# Reading a nanobody interface on a Peronosporaceae polyprotein

An asparagine sits on a helix at the centre of this binding site, a polar side chain among valines and leucines. It belongs to the target, a polyprotein from Peronosporaceae, of which the sequence below may be a single domain.

Target: MTPRLHEFKMDAGTAMAKHLNAFDELVVGIQKLGEPVDEARQLVVLLNSLPAEYELISSIIENAKDITLTEVKEKLLKECERL

Starting nanobody (VHH): EVQLVESGGGLVQAGDSLRLSCTASGRISGLYPMAWFRQAPGKEREFVSVILRALGIIDYADSVRGRFSISADSAKNTVYLQMNSLKPEDTAVYYCAVKRGLRSYGIYVEEKYEHWGQGTQVTVSS

Computed backbone of the complex, before any changes:
């Protein structure tokens, strides 16, 4: 059973660290079913899971050249602290 | 830089089928929304169909739902539009487009698409 990835969303009031842990668990679960999920696809899923207050940082991330998923997660954690 | 080439248009009769192809330069396979729009004579360009495989998104304008089918071959960096049960009102120039950015908001909005093909003419006679 493959979950519909566009339905993975950050719950209101959830700490970013908790959301990122849920994201990591989703990815691991899909990979254990034999579906590879490369970093580019992970980035698409993660950015589309975020609520509206993350649109500016998401835009910056999307336009960053050669940004890694690790760097993306660090930026999101900092943005949550700022918000 | 992304360049898009459409093909497969032509003149057909009502009830016929056509398959349009859109091949992109460079690798954009499944990560970016890719859409078909069309412009009939004297009308504004309108949304037809969109695919974003990374999120499992496929959608259609109501006027073509059930008759048109969008698909992609990521290895060939190509998107297809299978058009069945064609009607004279489907007559238009069909454009392939790619949306800038990885988020799926605005995938129905023409102004959000940065890269466009030259278009391919589809004419359906009655």
């Amino acid at each position: 059973m493959t979950p519909r990835l566009h339905e993975f969303k950050m719950d209101a009031g959830t700490a970013m660290a908790k959301h990122l842990n849920a994201f990591d668990e989703l990815v691991v679960g899909i990979q254990k079913l034999g579906e590879p999920v490369d970093e580019a696809r992970q980035l698409v899923v993660l950015l589309n899971s975020l609520p509206a207050e993350y649109e500016l940082i998401s835009s910056i991330i999307e336009n960053a050249k050669d940004i890694t998923l690790t760097e993306v997660k660090e930026k999101l954690l900092k943005e949550c602290e700022r918000l | 830089e992304v360049q898009l080439v459409e093909s497969g248009g032509g003149l057909v009769q009502a009830g016929d089928s056509l398959r349009l192809s859109c091949t992109a330069s460079g690798r954009i396979s499944g990560l970016y929304p890719m859409a078909w729009f069309r412009q009939a004579p004297g009308k504004e360009r309108e949304f037809v169909s969109v695919i974003l495989r990374a999120l499992g998104i496929i959608d259609y304008a109501d006027s073509v739902r059930g008759r048109f089918s969008i698909s992609a071959d990521s290895a060939k960096n190509t998107v297809y539009l299978q058009m069945n049960s064609l009607k004279p009102e489907d007559t238009a120039v069909y454009y392939c487009a790619v949306k800038r950015g990885l988020r799926s908001y605005g995938i129905y909005v023409e102004e959000k698409y940065e890269h466009w093909g030259q278009g391919t003419q589809v004419t359906v006679s009655s």

The structures are computed, and binding outcomes are judged from those predicted interfaces rather than measured. Numbering is sequential along each chain and follows no antibody scheme.

That asparagine is target N48, and the binder's CDR3 loop meets it with L102, R103 and S104. Binder L31 in CDR1, and A54 and L55 in CDR2, gather around target V44 one helical turn away.

Every substitution is in the binder. Each mutant is made from and compared with the incumbent, the best design so far, and its substitutions carry forward only if it takes that place.

## The loops around target V44 and N48

Problem: Could L31→F, L55→Y and R103→H weaken the interaction with the target?

Solution: Yes, they are predicted to weaken it. The original leucines lie against target V44, while binder R103 hydrogen-bonds to the backbone of target L47 and L50. The mutant cannot be placed reliably. Its aromatic rings may crowd the helix, or histidine may lack arginine's reach.

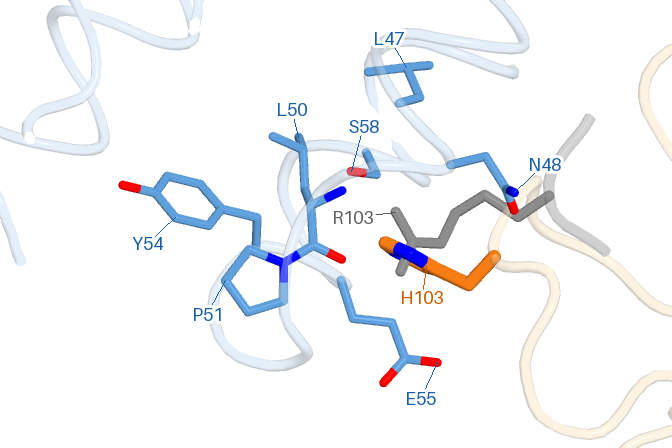
R103→H is shown near target L47, N48, L50 and E55, with the old side chain gray, the new one orange and target residues blue. Each close-up shows one of several predicted models, with close polar atoms joined by dashes; some don't hold up in repeat predictions, and the text doesn't count them.

Problem: Assume A54→D, R103→N and S104→H are introduced. Is binding predicted to drop?

Solution: Yes, it is predicted to drop. Binder A54 touches target V44, R103 reaches the target backbone, and S104 hydrogen-bonds to target N48. No dependable binding arrangement emerges for the mutant. Disrupted CDR3 hydrogen bonding is plausible, but the substitutions cannot be judged separately.

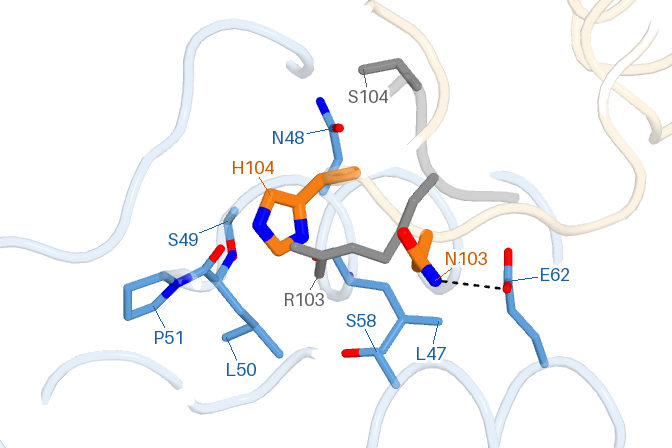
R103→N and S104→H appear beside target L47, N48 and L50.

Problem: What do L102→Q and S104→T do to binding?

Solution: They weaken predicted binding. Binder L102 rests against target L43, V44 and E62, a partly hydrophobic patch that may suit polar glutamine poorly. Threonine keeps the hydroxyl that serine offers target N48, although the mutant's placement is too uncertain to show whether it is used.

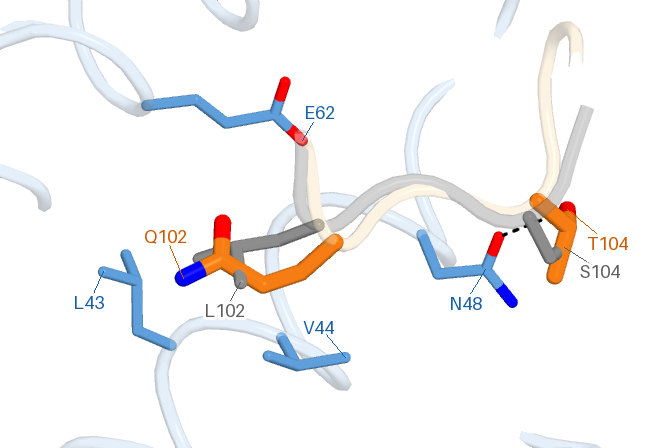
L102→Q and S104→T are drawn with target L43, V44, N48 and E62.

Problem: What would you expect if A54→L, R103→S and S104→I were applied to the binder?

Solution: Expect weaker binding. Serine is probably too short to replace arginine at the backbone of target L47 and L50, and isoleucine has no hydroxyl for target N48. Leucine also adds bulk beside target V44. Without a trustworthy complex, these remain competing explanations.

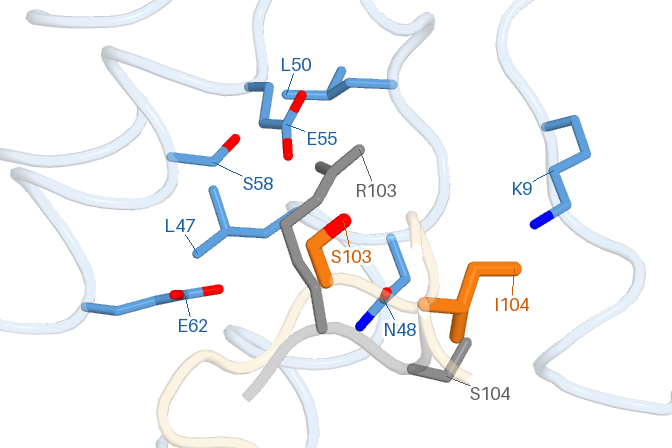
R103→S and S104→I are shown with target K9, L47, N48 and L50.

## The hydrophobic face of the target helix

Problem: Could A54→R, L55→I and L102→F weaken the interaction?

Solution: Yes, the prediction is a weaker interaction. The backbone of binder A54 hydrogen-bonds to target R41, so arginine here may bring positive charges together. The other substitutions reshape the leucines flanking target V44. The mutant finds no convincing fit, and the cause stays unresolved.

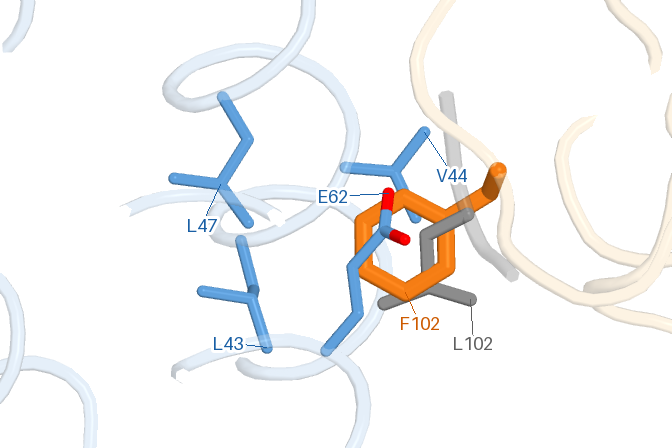
L102→F is shown among target L43, V44, L47 and E62.

Problem: Assume L102→Y is introduced alone. Is binding predicted to drop?

Solution: Yes, a drop is predicted. Leucine fits against target L43 and V44 while its backbone hydrogen-bonds to target N48 and E62. Tyrosine alone is enough to leave the binder's position uncertain, suggesting that a large ring cannot fit while the backbone stays close.

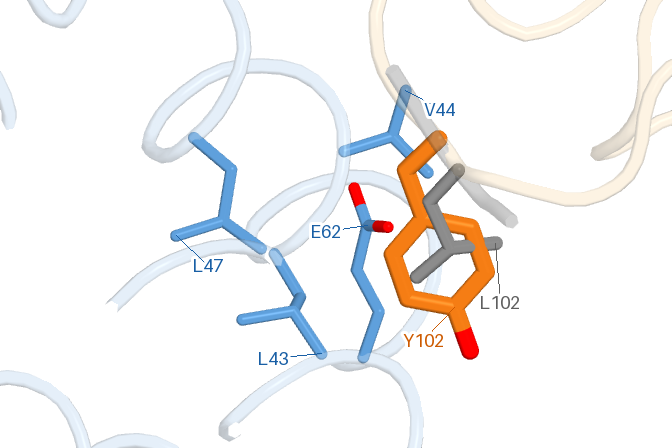
L102→Y appears with target L43, V44, L47 and E62.

Problem: What does L55→F do to binding?

Solution: It weakens modelled binding. Binder L55 nestles among target H6, V44, V45 and N48. Phenylalanine is also hydrophobic, yet gives no reliable complex, so this space probably selects for size and shape as well.

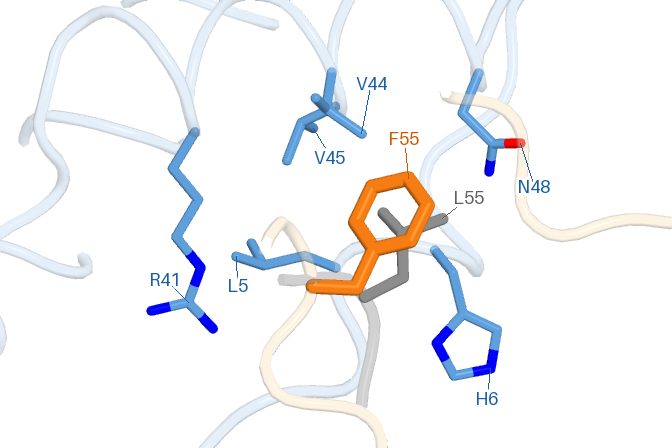
L55→F is drawn among target H6, V44, V45 and N48.

Problem: What would you expect from L31→E, G56→N and L102→K together?

Solution: Expect weaker binding. Binder L31 covers target A40 and V44, and L102 covers target L43 and V44, whereas G56 only grazes target H6. Burying charges on those nonpolar surfaces is probably costly, though the mutant's own contacts cannot be established.

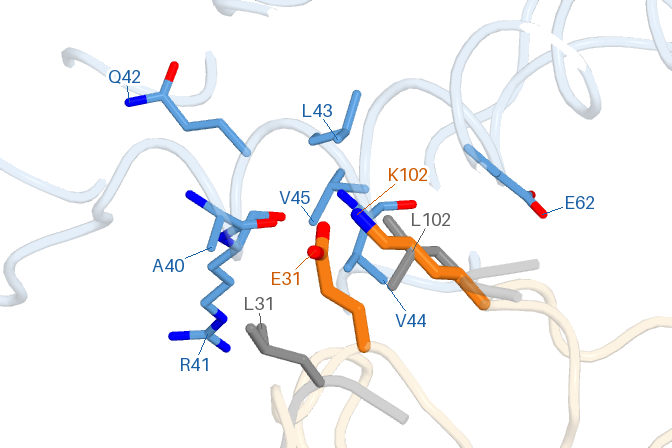
L102→K and L31→E are shown near target A40, L43, V44 and E62, with the mutant laid onto the incumbent's pose.

## CDR3 and CDR2 along the polar rim

Problem: Could S104→P weaken the interaction with the target?

Solution: Yes, it is predicted to do so. Binder S104 hydrogen-bonds to target N48 through its backbone and side chain. Proline has neither a backbone NH nor a hydroxyl, and it constrains the loop. Any of these could explain why no clear bound position emerges.

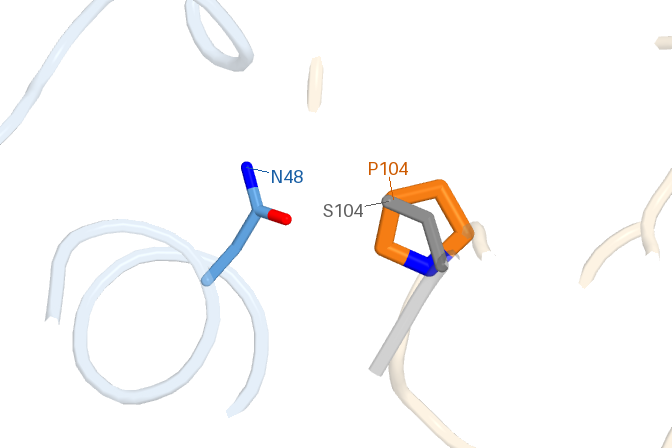
S104→P is shown beside target N48.

Problem: Assume G56→F is introduced. Is binding predicted to drop?

Solution: No, it is predicted to stay about level. Glycine scarcely reaches target H6, while phenylalanine lies against target L5 and R41. The added contact brings no clear benefit, perhaps because losing glycine's backbone freedom offsets it. The incumbent keeps G56.

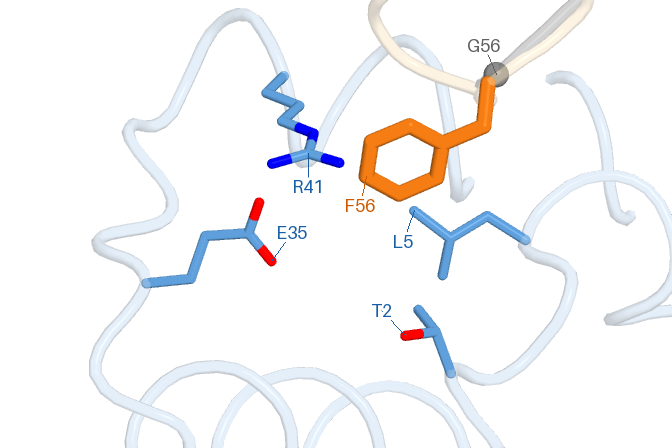
G56→F appears with target T2, L5, E35 and R41.

Problem: What do L102→F, R103→N and G106→N do to binding?

Solution: They weaken computed binding. Binder G106 has no lasting target contact, but L102 lies on target V44 and R103 reaches the backbone of target L47 and L50. The mutant has no dependable placement. A ring at 102 is suspect, given L102→Y, although either asparagine could contribute.

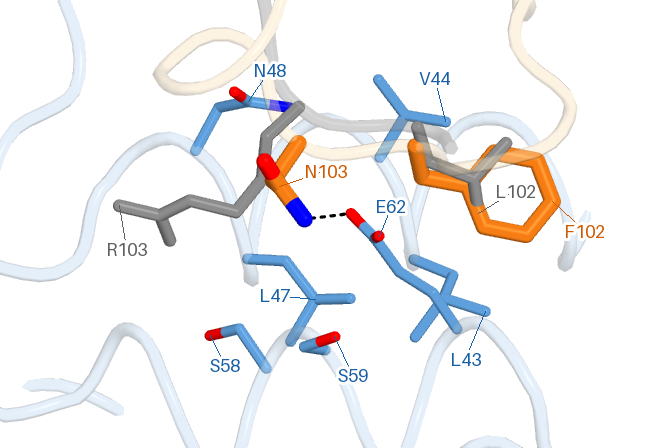
R103→N and L102→F are drawn near target V44, L47, N48 and E62.

Problem: What would you expect if L102→V and S104→E were applied?

Solution: Expect stronger binding. Valine gives up target L43 but still touches target V44 and E62 and preserves the backbone hydrogen bonds. Glutamate trades serine's side-chain bond to target N48 for a salt bridge with target K9, keeping its backbone bond. The charge pair is a plausible source of the gain, though neither substitution is isolated. This mutant becomes the incumbent.

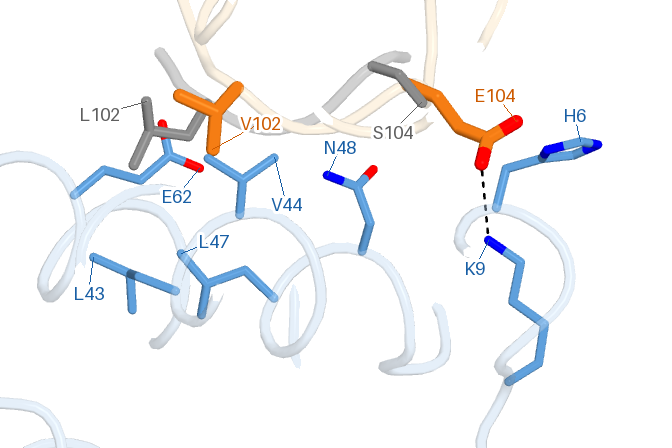
L102→V and S104→E are shown with target K9, V44, N48 and E62.

Problem: Could G101→K weaken the interaction?

Solution: Yes, it is predicted to weaken it greatly. Binder G101 only brushes target E62, and although lysine might seem a natural partner for that acid, the mutant cannot be positioned with confidence. The contacts do not explain so large a loss; CDR3 may need glycine's small size or flexibility.

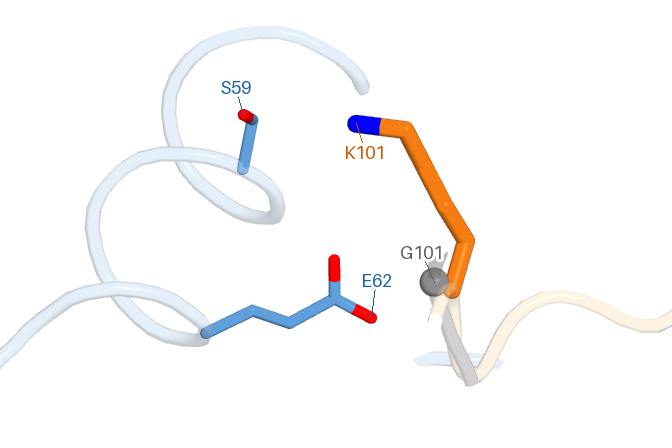
G101→K appears near target S59 and E62.

## Target H6 and the surrounding charges

Problem: Assume I57→Y is introduced. Is binding predicted to drop?

Solution: No, it is predicted to rise substantially. Isoleucine and tyrosine both touch target H6 from CDR2, but a flat ring may suit histidine better. Elsewhere, binder E104 now lies against and hydrogen-bonds to target H6, and binder Y105 meets target E55, suggesting that CDR3 also settles more closely. Y57 joins V102 and E104 in the incumbent.

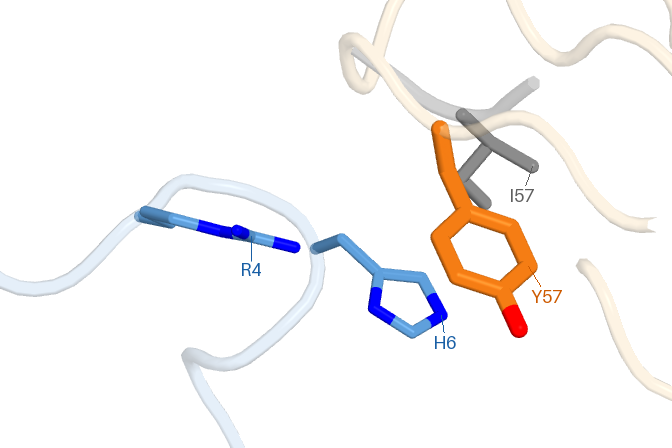
I57→Y is shown beside target R4 and H6.

Problem: What do L55→E, Y57→H and Y105→D do to binding?

Solution: They weaken predicted binding. Binder E55 hydrogen-bonds to target N48 but loses leucine's contact with target L5, V44 and V45. Binder H57 still touches target H6. In CDR3, D105 puts a negative charge near target E55, which also loses its salt bridge with binder R103. Poorer hydrophobic contact and repulsion may both matter.

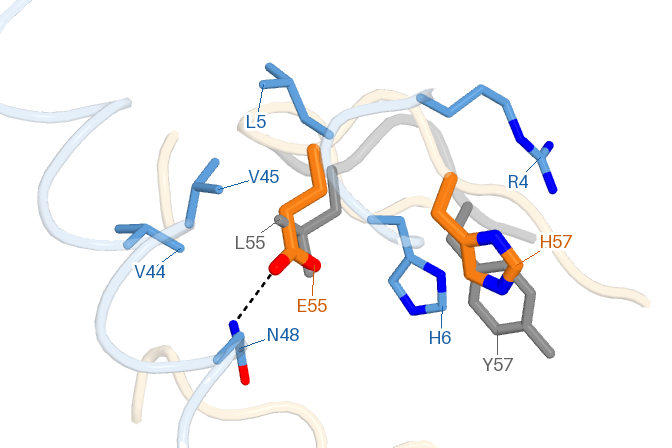
L55→E and Y57→H are drawn with target L5, H6, V44, V45 and N48.

Problem: What would you expect from A54→E, Y57→V and V102→I?

Solution: Expect much weaker binding. Binder E54 gains a salt bridge with target R41, and I102 adds contact with target L43 and L47. However, binder V57 no longer holds target H6, and E104 loses its grip on that histidine too. The losses there seem to outweigh the additions, though a cost from isoleucine cannot be excluded.

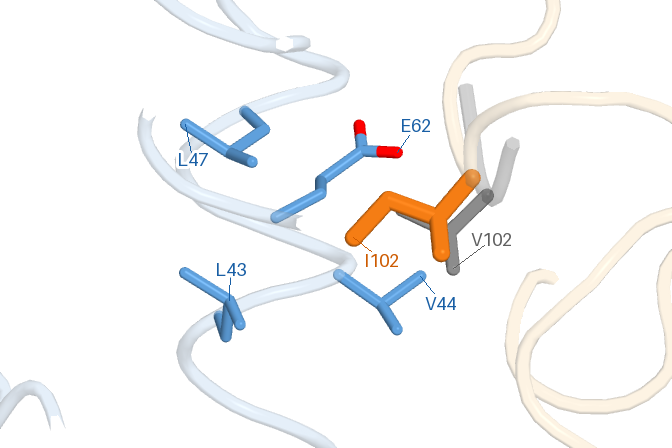
V102→I is shown among target L43, V44, L47 and E62.

Problem: Could L52→S, Y57→I and E104→T weaken the interaction?

Solution: Yes, a large weakening is predicted. Threonine maintains hydrogen bonding to target N48 but loses glutamate's interactions with target K9 and H6. Binder I57 still touches target H6, yet reverses a substitution that was favorable alone. Position 52 in CDR2 makes no consistent target contact before or after, so any effect there is probably indirect.

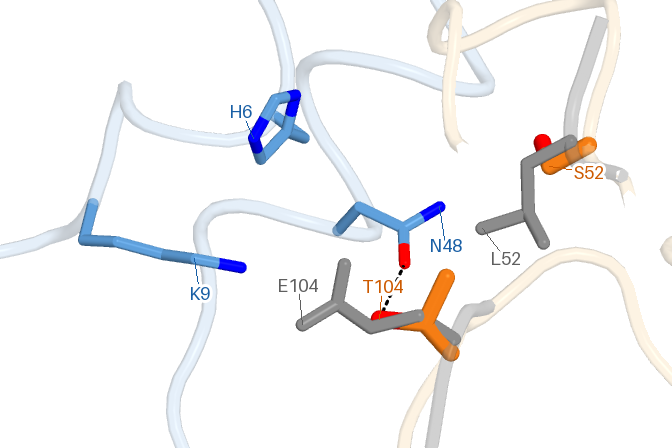
E104→T and L52→S appear with target H6, K9 and N48.

Problem: Assume A54→E, I58→S and Y105→I are introduced. Is binding predicted to drop?

Solution: No, it is predicted to rise. Glutamate keeps alanine's contacts while lying along target R41 and forming a salt bridge with it, this time with binder Y57 present. Binder position 105 shifts its contact from target E55 to target A52, and position 58 stays off the interface. The salt bridge is an appealing explanation, but is not isolated. All three substitutions enter the incumbent.

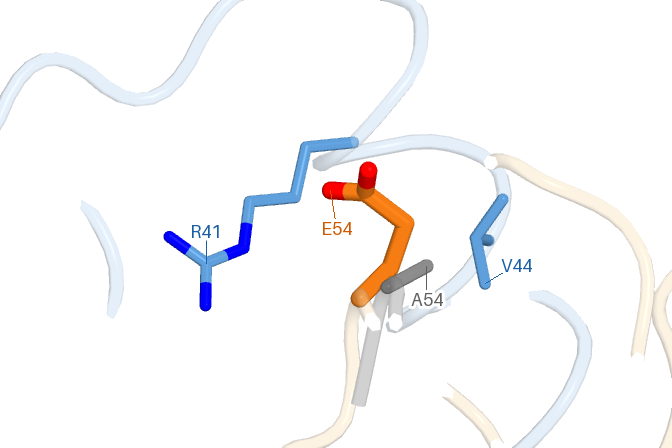
A54→E is shown beside target R41 and V44.

Problem: What do E54→W, Y57→K and E104→N do to binding?

Solution: They sharply weaken predicted binding. They remove the acids that pair with target R41 and K9, along with the ring against target H6. No credible complex results, which fits the loss of those interactions without revealing which matters most.

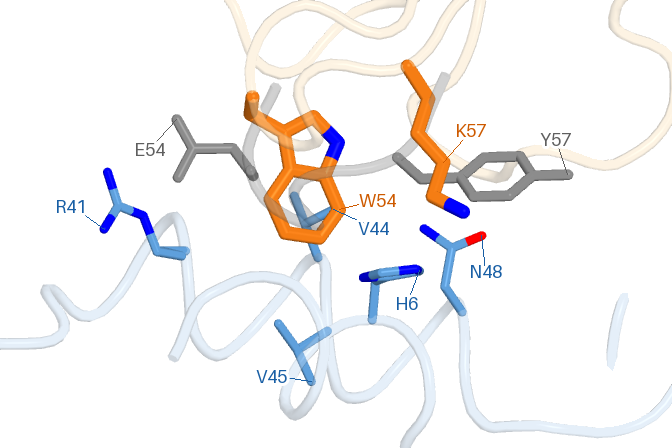
E54→W and Y57→K are drawn near target H6, R41 and V44.

## The whole interface

The best design carries A54→E, I57→Y, I58→S, L102→V, S104→E and Y105→I. It is predicted to bind far better than the starting nanobody, with moderate confidence in its modelled interface.

Final nanobody: EVQLVESGGGLVQAGDSLRLSCTASGRISGLYPMAWFRQAPGKEREFVSVILRELGYSDYADSVRGRFSISADSAKNTVYLQMNSLKPEDTAVYYCAVKRGVREIGIYVEEKYEHWGQGTQVTVSS

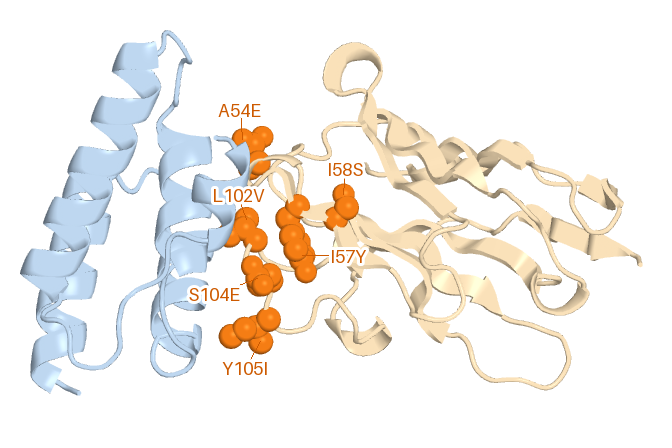
The final complex is shown with the target pale blue, the binder pale orange and side chains that differ from the start as orange spheres.

The predictions favor a binder that covers the area around target V44 with aliphatic side chains: leucine at 31 and 55, and valine or leucine at 102. They disfavor phenylalanine at 55 and tyrosine at 102 even as lone substitutions. Charges at these three positions also fare poorly, though only in combined mutants.

In CDR3, the favored backbone hydrogen-bonds to target N48 and E62, with glycine kept at 101 and arginine at 103 reaching target E55 and the backbone of target L47, L50 and P51. Every mutant replacing that arginine does worse, but each has other substitutions too. Lysine at 101 and proline at 104 are predicted liabilities on their own.

Around this core, the clearest predicted preference is tyrosine at binder 57, against target H6. The predictions also favor designs with glutamate at 104, facing target K9 and H6, and glutamate at 54, facing target R41. That preference for acids appears to be local: at binder 105, near target A52 and E55, the favored designs carry an uncharged side chain and avoid a like charge.